# Mutating a minibinder against ribosomal protein bL21

A loop proline stood out at this site on bL21, a protein of the bacterial large ribosomal subunit. Threonines and a valine shared its loop, and nearby strands offered hydrophobic side chains, a glutamine and an arginine. All structures and binding effects here were predicted, not measured, and may be mistaken.

Target sequence: MFAIVKTGGKQYRVEPGLKLRVEKLAAEPGSQVELPVLLLGGEGTRVGTPFVEGAKVVAEVLAHGRGKKITISKFKAKVQYRRKKGHRQPYTEILIKEIQG

Starting binder, 75 residues: SPAAEVIEEIRKVLAEMFEEAMKEPPEDSKEKVTDRVKEIVESKDSDISEEIVEEFIETALDILDVLIQEAQEQQ

Predicted structure:
Amino acid sequence: MFAIVKTGGKQYRVEPGLKLRVEKLAAEPGSQVELPVLLLGGEGTRVGTPFVEGAKVVAEVLAHGRGKKITISKFKAKVQYRRKKGHRQPYTEILIKEIQG
Amino acid sequence: SPAAEVIEEIRKVLAEMFEEAMKEPPEDSKEKVTDRVKEIVESKDSDISEEIVEEFIETALDILDVLIQEAQEQQ
């Protein structure tokens, strides 16, 4: 069984045991969060409108961090000299514990 | 109700299209999903608002992106 979840305006395919980086969440490391489900798959397919009612993904927050992504799309109007240090995308690393639904 | 029947038909068709995309995504998958949802809505005499239909399509396209990316990463 897998799910497609939506968090931080992005969609992710997840399964129990998966570790992944998502848009930063407010929850602290060690806490659990519940993510809304757009689709349940694996044994048949259930599509939400837009969320699958009664479904959720439980994940544990492992850590917060910042990516190494430089603001490449800003090179066309970039300020070369250290004005902003480039944008480092904040993220939260989570461990998928359970798919309920 | 007519609206509930239309939504359920859209769900079934999307589930089939998503399963196909997981195996071998067609080219123009987004256009096909969009057209198919609109055809179902137009073929039924229902009161579904255009806003709801547009949200359904947008969500379906977002799901499709994830499924296509996953299929392309499979061996």

In the starting model, binder helix 1 lay against target Phe2, Leu39, Thr45, Val47 and Thr49. Helix 3 covered target Ile4, Gln11, Arg13, Leu38, Leu39, Thr49 and Pro50. Mutations were always in the binder, and each candidate was built on and compared with the baseline, the best design up to that point.

## Candidate 1: E70H

The best guess from the modelling was that E70H strengthened binding greatly. Binder Glu70, in helix 3, had formed a salt bridge with target Arg13. His70 kept the contact without the bridge, and binder Leu67 now reached target Phe2. An imidazole can lie flat against a guanidinium group, so better packing may have outweighed an exposed charge pair. This became the baseline.

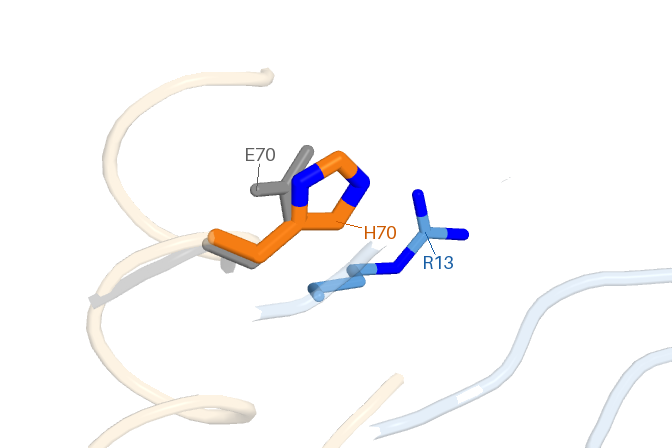
E70H beside target Arg13, with the old side chain in gray, the new one in orange and target residues in blue. In every panel, a dashed line is a polar contact in that particular model; the description keeps to bonds found in a majority of the models.

## Candidate 2: D62A/V66W

Placed in the baseline, D62A/V66W was predicted to be highly unfavorable to binding. In helix 3, Asp62 had touched target Gln11, and Val66 had nestled among target Ile4, Gln11 and Arg13. The mutant could not be placed reliably on the target. Tryptophan may have been too bulky, though the loss of the aspartate could also have mattered. Both mutations were dropped.

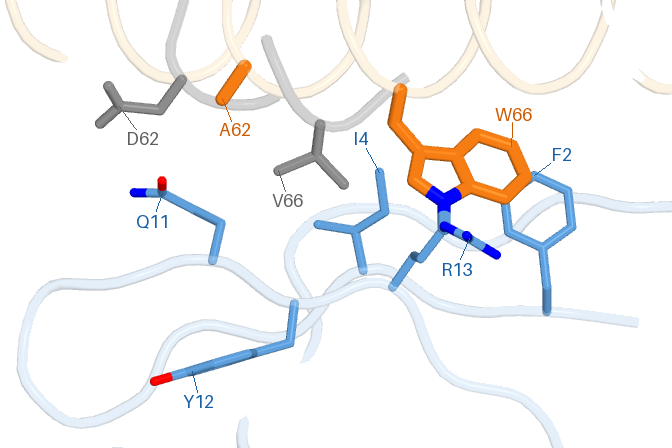
V66W and D62A with target Phe2, Ile4, Gln11, Tyr12 and Arg13.

## Candidate 3: Q69E

With Q69E, the binder was expected to hold the target about as before. Neither side chain at this helix 3 position engaged the target consistently, so the added charge apparently had no partner. Gln69 stayed.

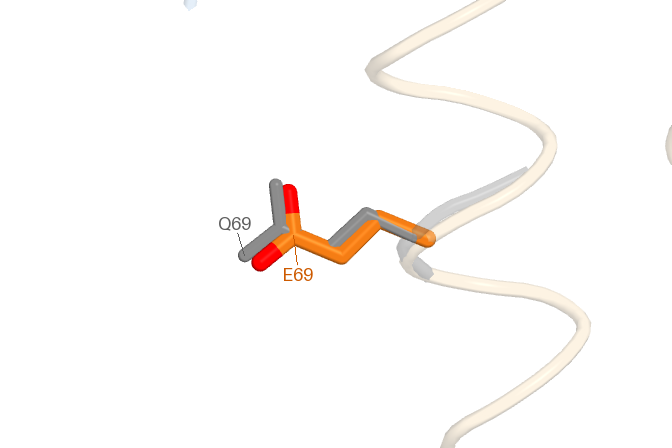
Q69E, with no target residue near enough to draw.

## Candidate 4: V13K/A15Q/I52K

V13K/A15Q/I52K seemed to help predicted binding. In helix 1, Ala15 had touched target Thr45, and the longer Gln15 reached Val47 too. In helix 3, Lys52 grazed target Thr49 and Pro50, which Ile52 had not engaged. Binder position 13 stayed clear of the target. Binder Thr59 also gained contact with target Leu38, and Asp62 a hydrogen bond to target Gln11. Fuller coverage of the loop was a plausible cause, but no single mutation could be credited. All three entered the baseline.

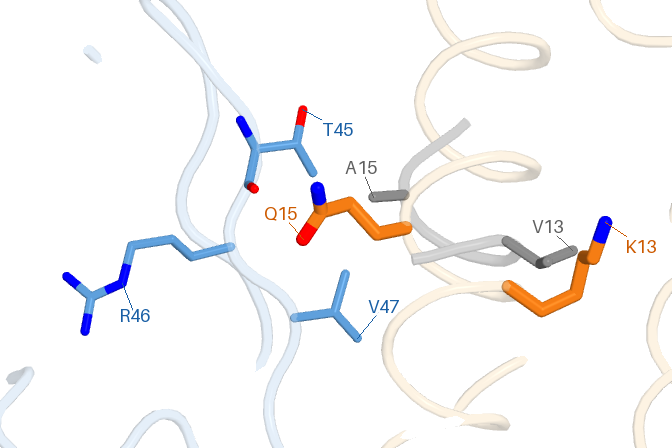
A15Q and V13K with target Thr45, Arg46 and Val47.

## Candidate 5: Q15M/E19S/M22N

The modelling suggested that Q15M/E19S/M22N weakened binding severely. These helix 1 positions had all touched target Thr45, with Glu19 hydrogen-bonding to it, Gln15 extending to Val47 and Met22 to Phe2. No trustworthy binding mode emerged for the mutant. Serine and asparagine may have been too short to stand in, but the effects could not be separated. The baseline stood.

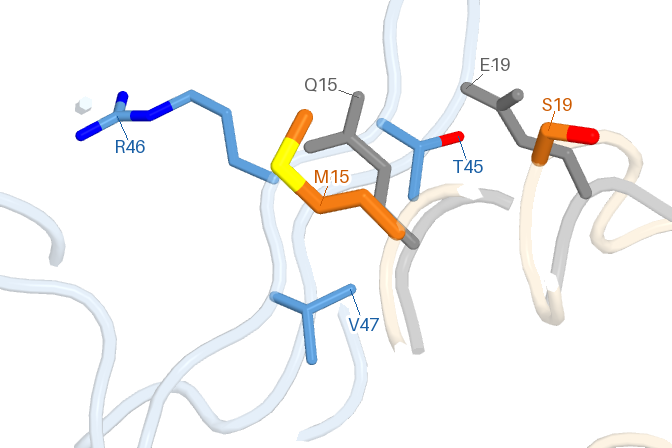
Q15M and E19S with target Thr45, Arg46 and Val47.

## Candidate 6: E55D

E55D appeared inconsequential for computed binding. Glu55, in helix 3, had rested against target Pro50, and the shorter aspartate lost that contact, which therefore seemed dispensable. Glu55 was retained.

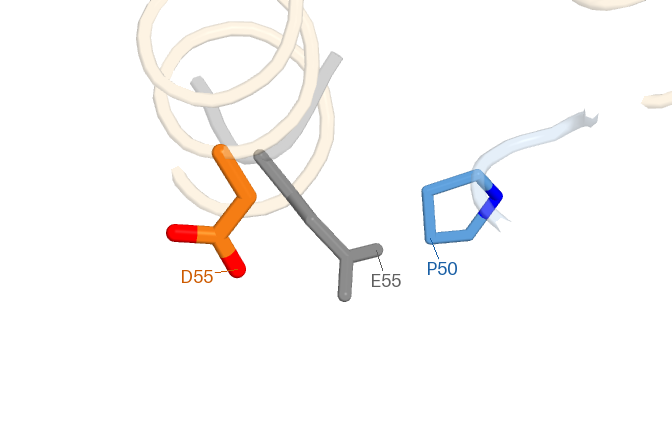
E55D near target Pro50.

## Candidate 7: E55P

Once E55P was introduced, the binder was predicted to bind more loosely. The contact with target Pro50 vanished again, but aspartate had lost it harmlessly. The likelier cause was that proline, lacking a backbone NH, disturbed helix 3. It was not kept.

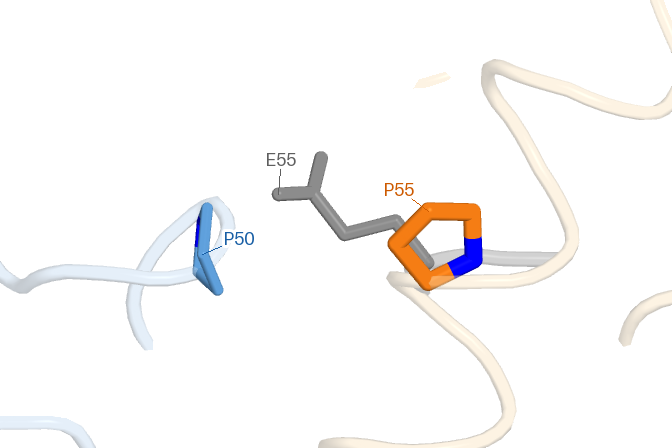
E55P near target Pro50.

## Candidate 8: V53I

V53I seemed to do nothing much to modelled binding. This helix 3 position had no lasting contact with the target, with or without the extra carbon. Val53 remained.

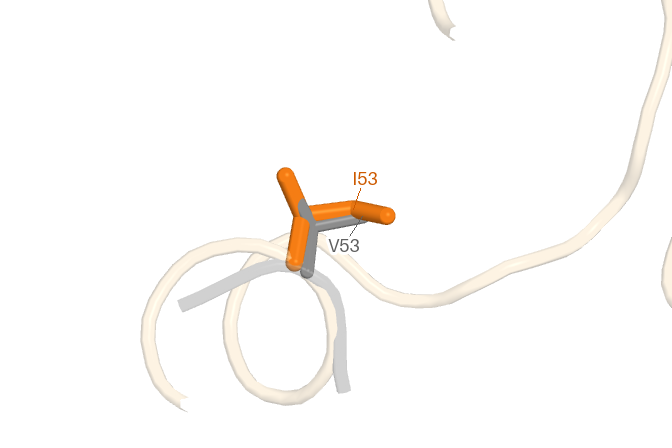
V53I, with no target residue within drawing range.

## Candidate 9: E19L/K52Q/T59V

The prediction was that E19L/K52Q/T59V weakened binding sharply. Leu19 still touched target Thr45 but could not supply glutamate's hydrogen bond. Gln52 gave up lysine's light touch on target Thr49 and Pro50, while Val59 met target Leu38 and Pro50 as threonine had. The lost hydrogen bond was a reasonable suspect, though never tested alone. The set was discarded.

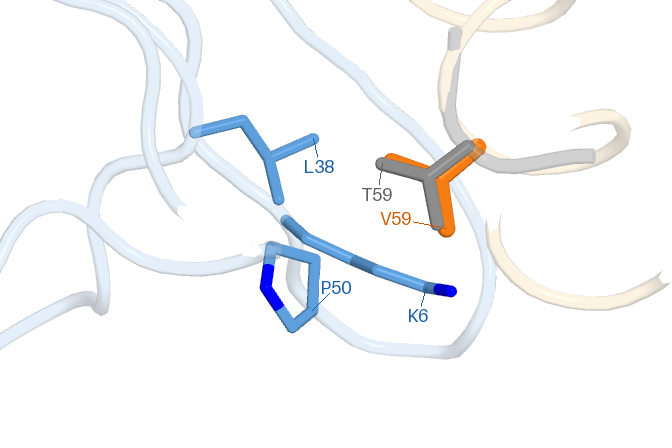
T59V with target Lys6, Leu38 and Pro50.

## Candidate 10: F18M

In the baseline, F18M made little difference to predicted binding. Like phenylalanine, Met18 in helix 1 lay against target Leu39 and Val47, suggesting that a long hydrophobic chain could replace the ring. Binder Asp62 gained a salt bridge with target Lys6 and Ile63 touched target Leu39, while Arg11 left target Val47 and Thr59 left target Leu38. Phe18 was kept.

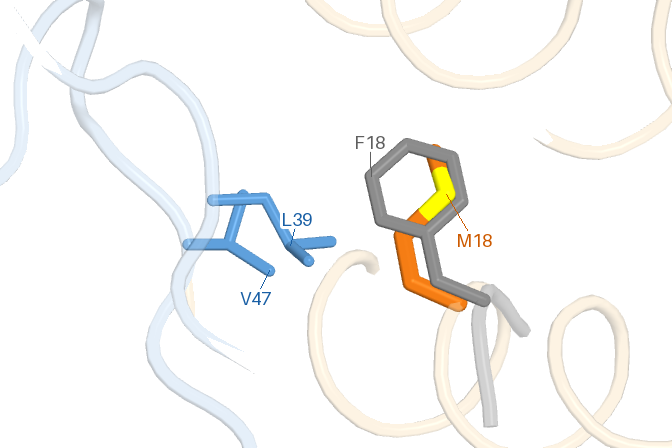
F18M against target Leu39 and Val47.

## Candidate 11: Q15H/F56H

With Q15H/F56H, the binder was expected to grip the target less well. His15 preserved the contacts with target Thr45 and Val47 and added a hydrogen bond to the Thr45 backbone. In helix 3, however, His56 only skimmed target Thr49, which Phe56 had covered. The smaller, more polar ring may have cost more than the new bond returned. Neither mutation was adopted.

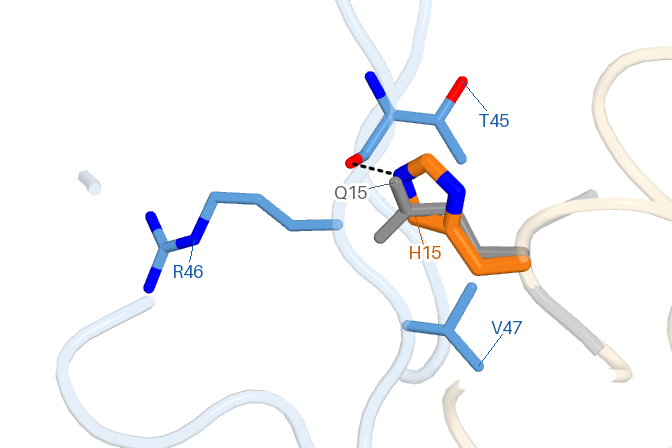
Q15H with target Thr45, Arg46 and Val47.

## Candidate 12: I7Q

I7Q seemed to have no real effect on computed binding. Ile7, in helix 1, had leaned on target Thr49, whereas Gln7 only brushed it. Binder Gln15 gained a hydrogen bond to the target Thr45 backbone, perhaps compensating. The baseline was unchanged.

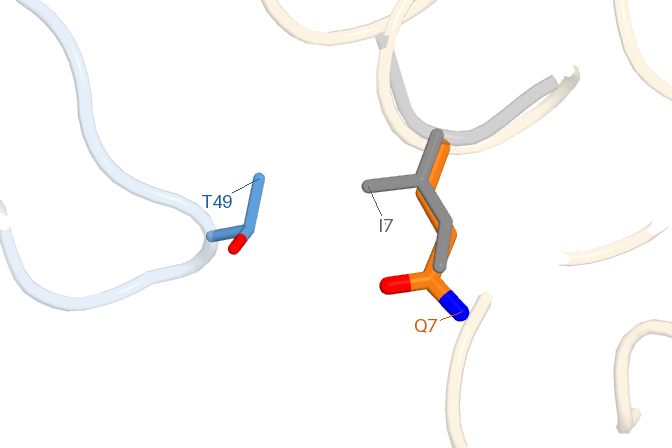
I7Q beside target Thr49.

## Candidate 13: K23R/L61H

According to the modelling, K23R/L61H strengthened binding. Neither position 23 in helix 1 nor position 61 in helix 3 engaged the target before or after, so their contacts did not explain the gain. An indirect effect on the binder's helices was possible. The pair joined the baseline, in which binder Lys52 hydrogen-bonded to the backbone of target Thr49.

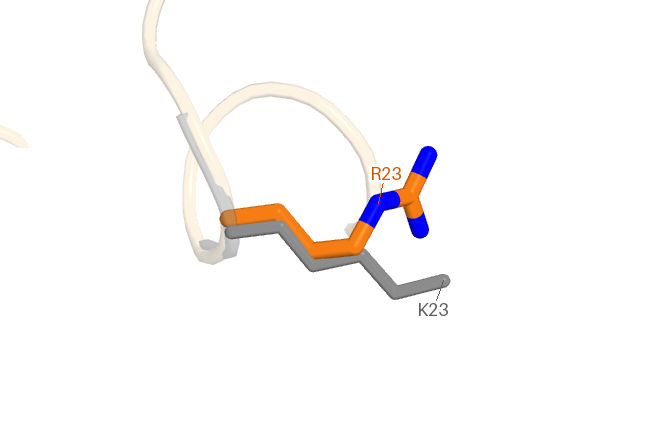
K23R, with no target residue close enough to appear.

## Candidate 14: Q15F/K52T

Q15F/K52T proved strongly unfavorable to predicted binding. Phe15 touched target Thr45 but no longer Val47. The short Thr52 lost lysine's hydrogen bond to the target Thr49 backbone, and binder Glu55 left target Pro50. Loosening both ends of the loop may have been responsible, with the share of each mutation unknown. Both were set aside.

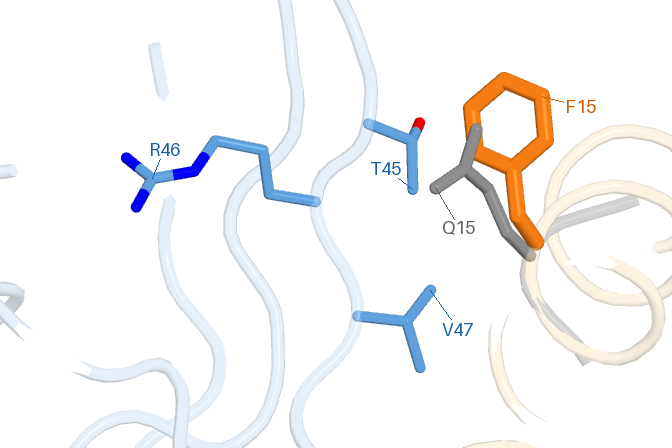
Q15F with target Thr45, Arg46 and Val47.

## Candidate 15: E55V/D62H/L67W

Carrying E55V/D62H/L67W, all in helix 3, the binder was predicted to bind far more loosely. Val55 lost target Pro50, and His62 touched target Gln11 without aspartate's hydrogen bond. Trp67 spread from target Ile4 to Phe2 and Leu39, and binder Ile63 also met Leu39. Yet binder Met22 left target Thr45, and Lys52 lost its backbone hydrogen bond. The large indole may have shifted the binder at the expense of polar contacts. The baseline was retained.

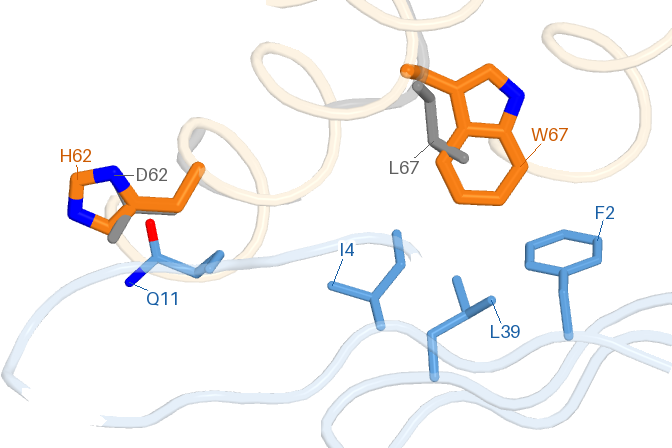
L67W and D62H with target Phe2, Ile4, Gln11 and Leu39.

## Candidate 16: F18V

F18V seemed to hurt modelled binding. Val18 still touched target Leu39 and Val47. The surrounding contacts shifted as they had with methionine, and binder Ile7 additionally lost target Thr49. Since methionine had been tolerated, valine was probably too small for the space, or its branching suited the helix poorly. It was not carried forward.

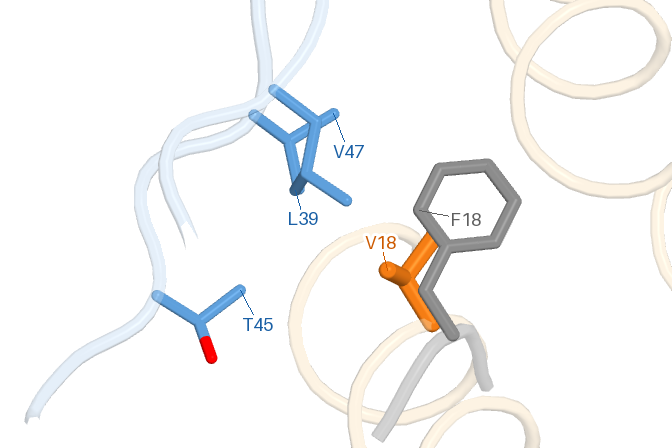
F18V with target Leu39, Thr45 and Val47.

## Candidate 17: F18Y/K52E

The prediction was that F18Y/K52E left binding roughly unchanged. Tyr18 kept an aromatic ring against target Leu39 and Val47. Glu52 lost the hydrogen bond to the target Thr49 backbone, binder Glu55 and Thr59 both left target Pro50, and Thr59 also left Leu38. Either these contacts mattered little or tyrosine made up for them. The baseline stayed.

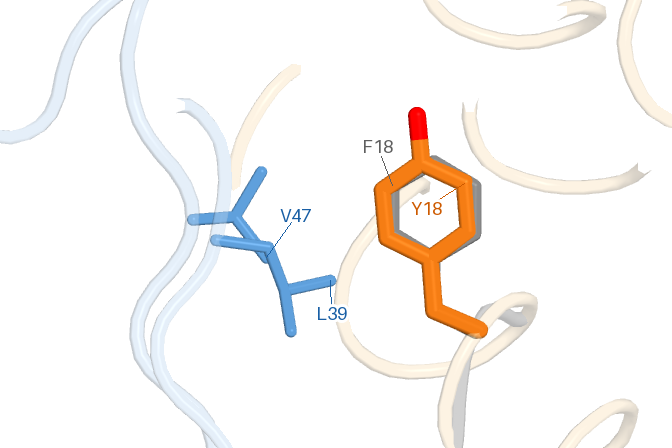
F18Y against target Leu39 and Val47.

## The resulting design

Candidate 13 was the best overall, carrying V13K/A15Q/K23R/I52K/L61H/E70H. It was predicted to bind far better than the starting design, and its interface was modelled with confidence.

Final binder: SPAAEVIEEIRKKLQEMFEEAMREPPEDSKEKVTDRVKEIVESKDSDISEEKVEEFIETAHDILDVLIQHAQEQQ

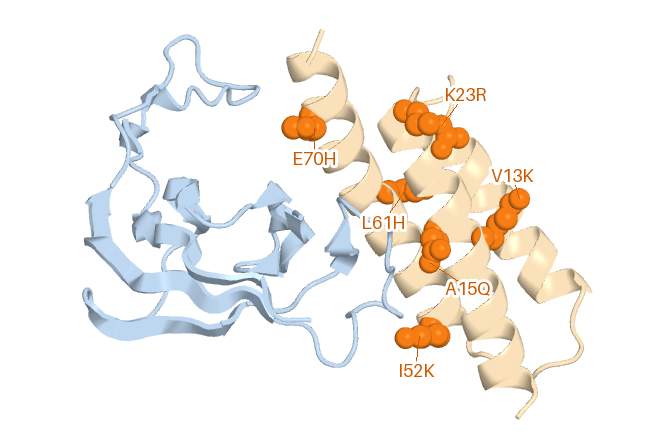
The whole final complex, with the target in pale blue, the binder in pale orange and side chains that differ from the start as orange spheres.

## What the target wanted from a binder

In helix 1, the predictions favored a large hydrophobic residue at position 18 against target Leu39 and Val47: phenylalanine, methionine or perhaps tyrosine. Around target Thr45 they favored Gln15, a hydrogen-bonding Glu19 and a long Met22 that also reached Phe2, although this evidence came from combined mutations.

In helix 3, the clearest predicted preference was histidine over glutamate at position 70, against target Arg13. Combined mutations also supported Phe56 over target Thr49, Asp62 bonded to Gln11, and the moderately sized Val66 and Leu67 on Ile4. Thr59 and Ile63 covered target Leu38. Lys52 bonded to the target loop's backbone but was not clearly essential, and binder positions 7, 53, 55 and 69 each tolerated a substitution.

The predictions argued against valine at 18 and proline at 55. Less certainly, they disfavored tryptophan at 66 or 67 and the loss of the hydrogen bonds to target Thr45 and Gln11.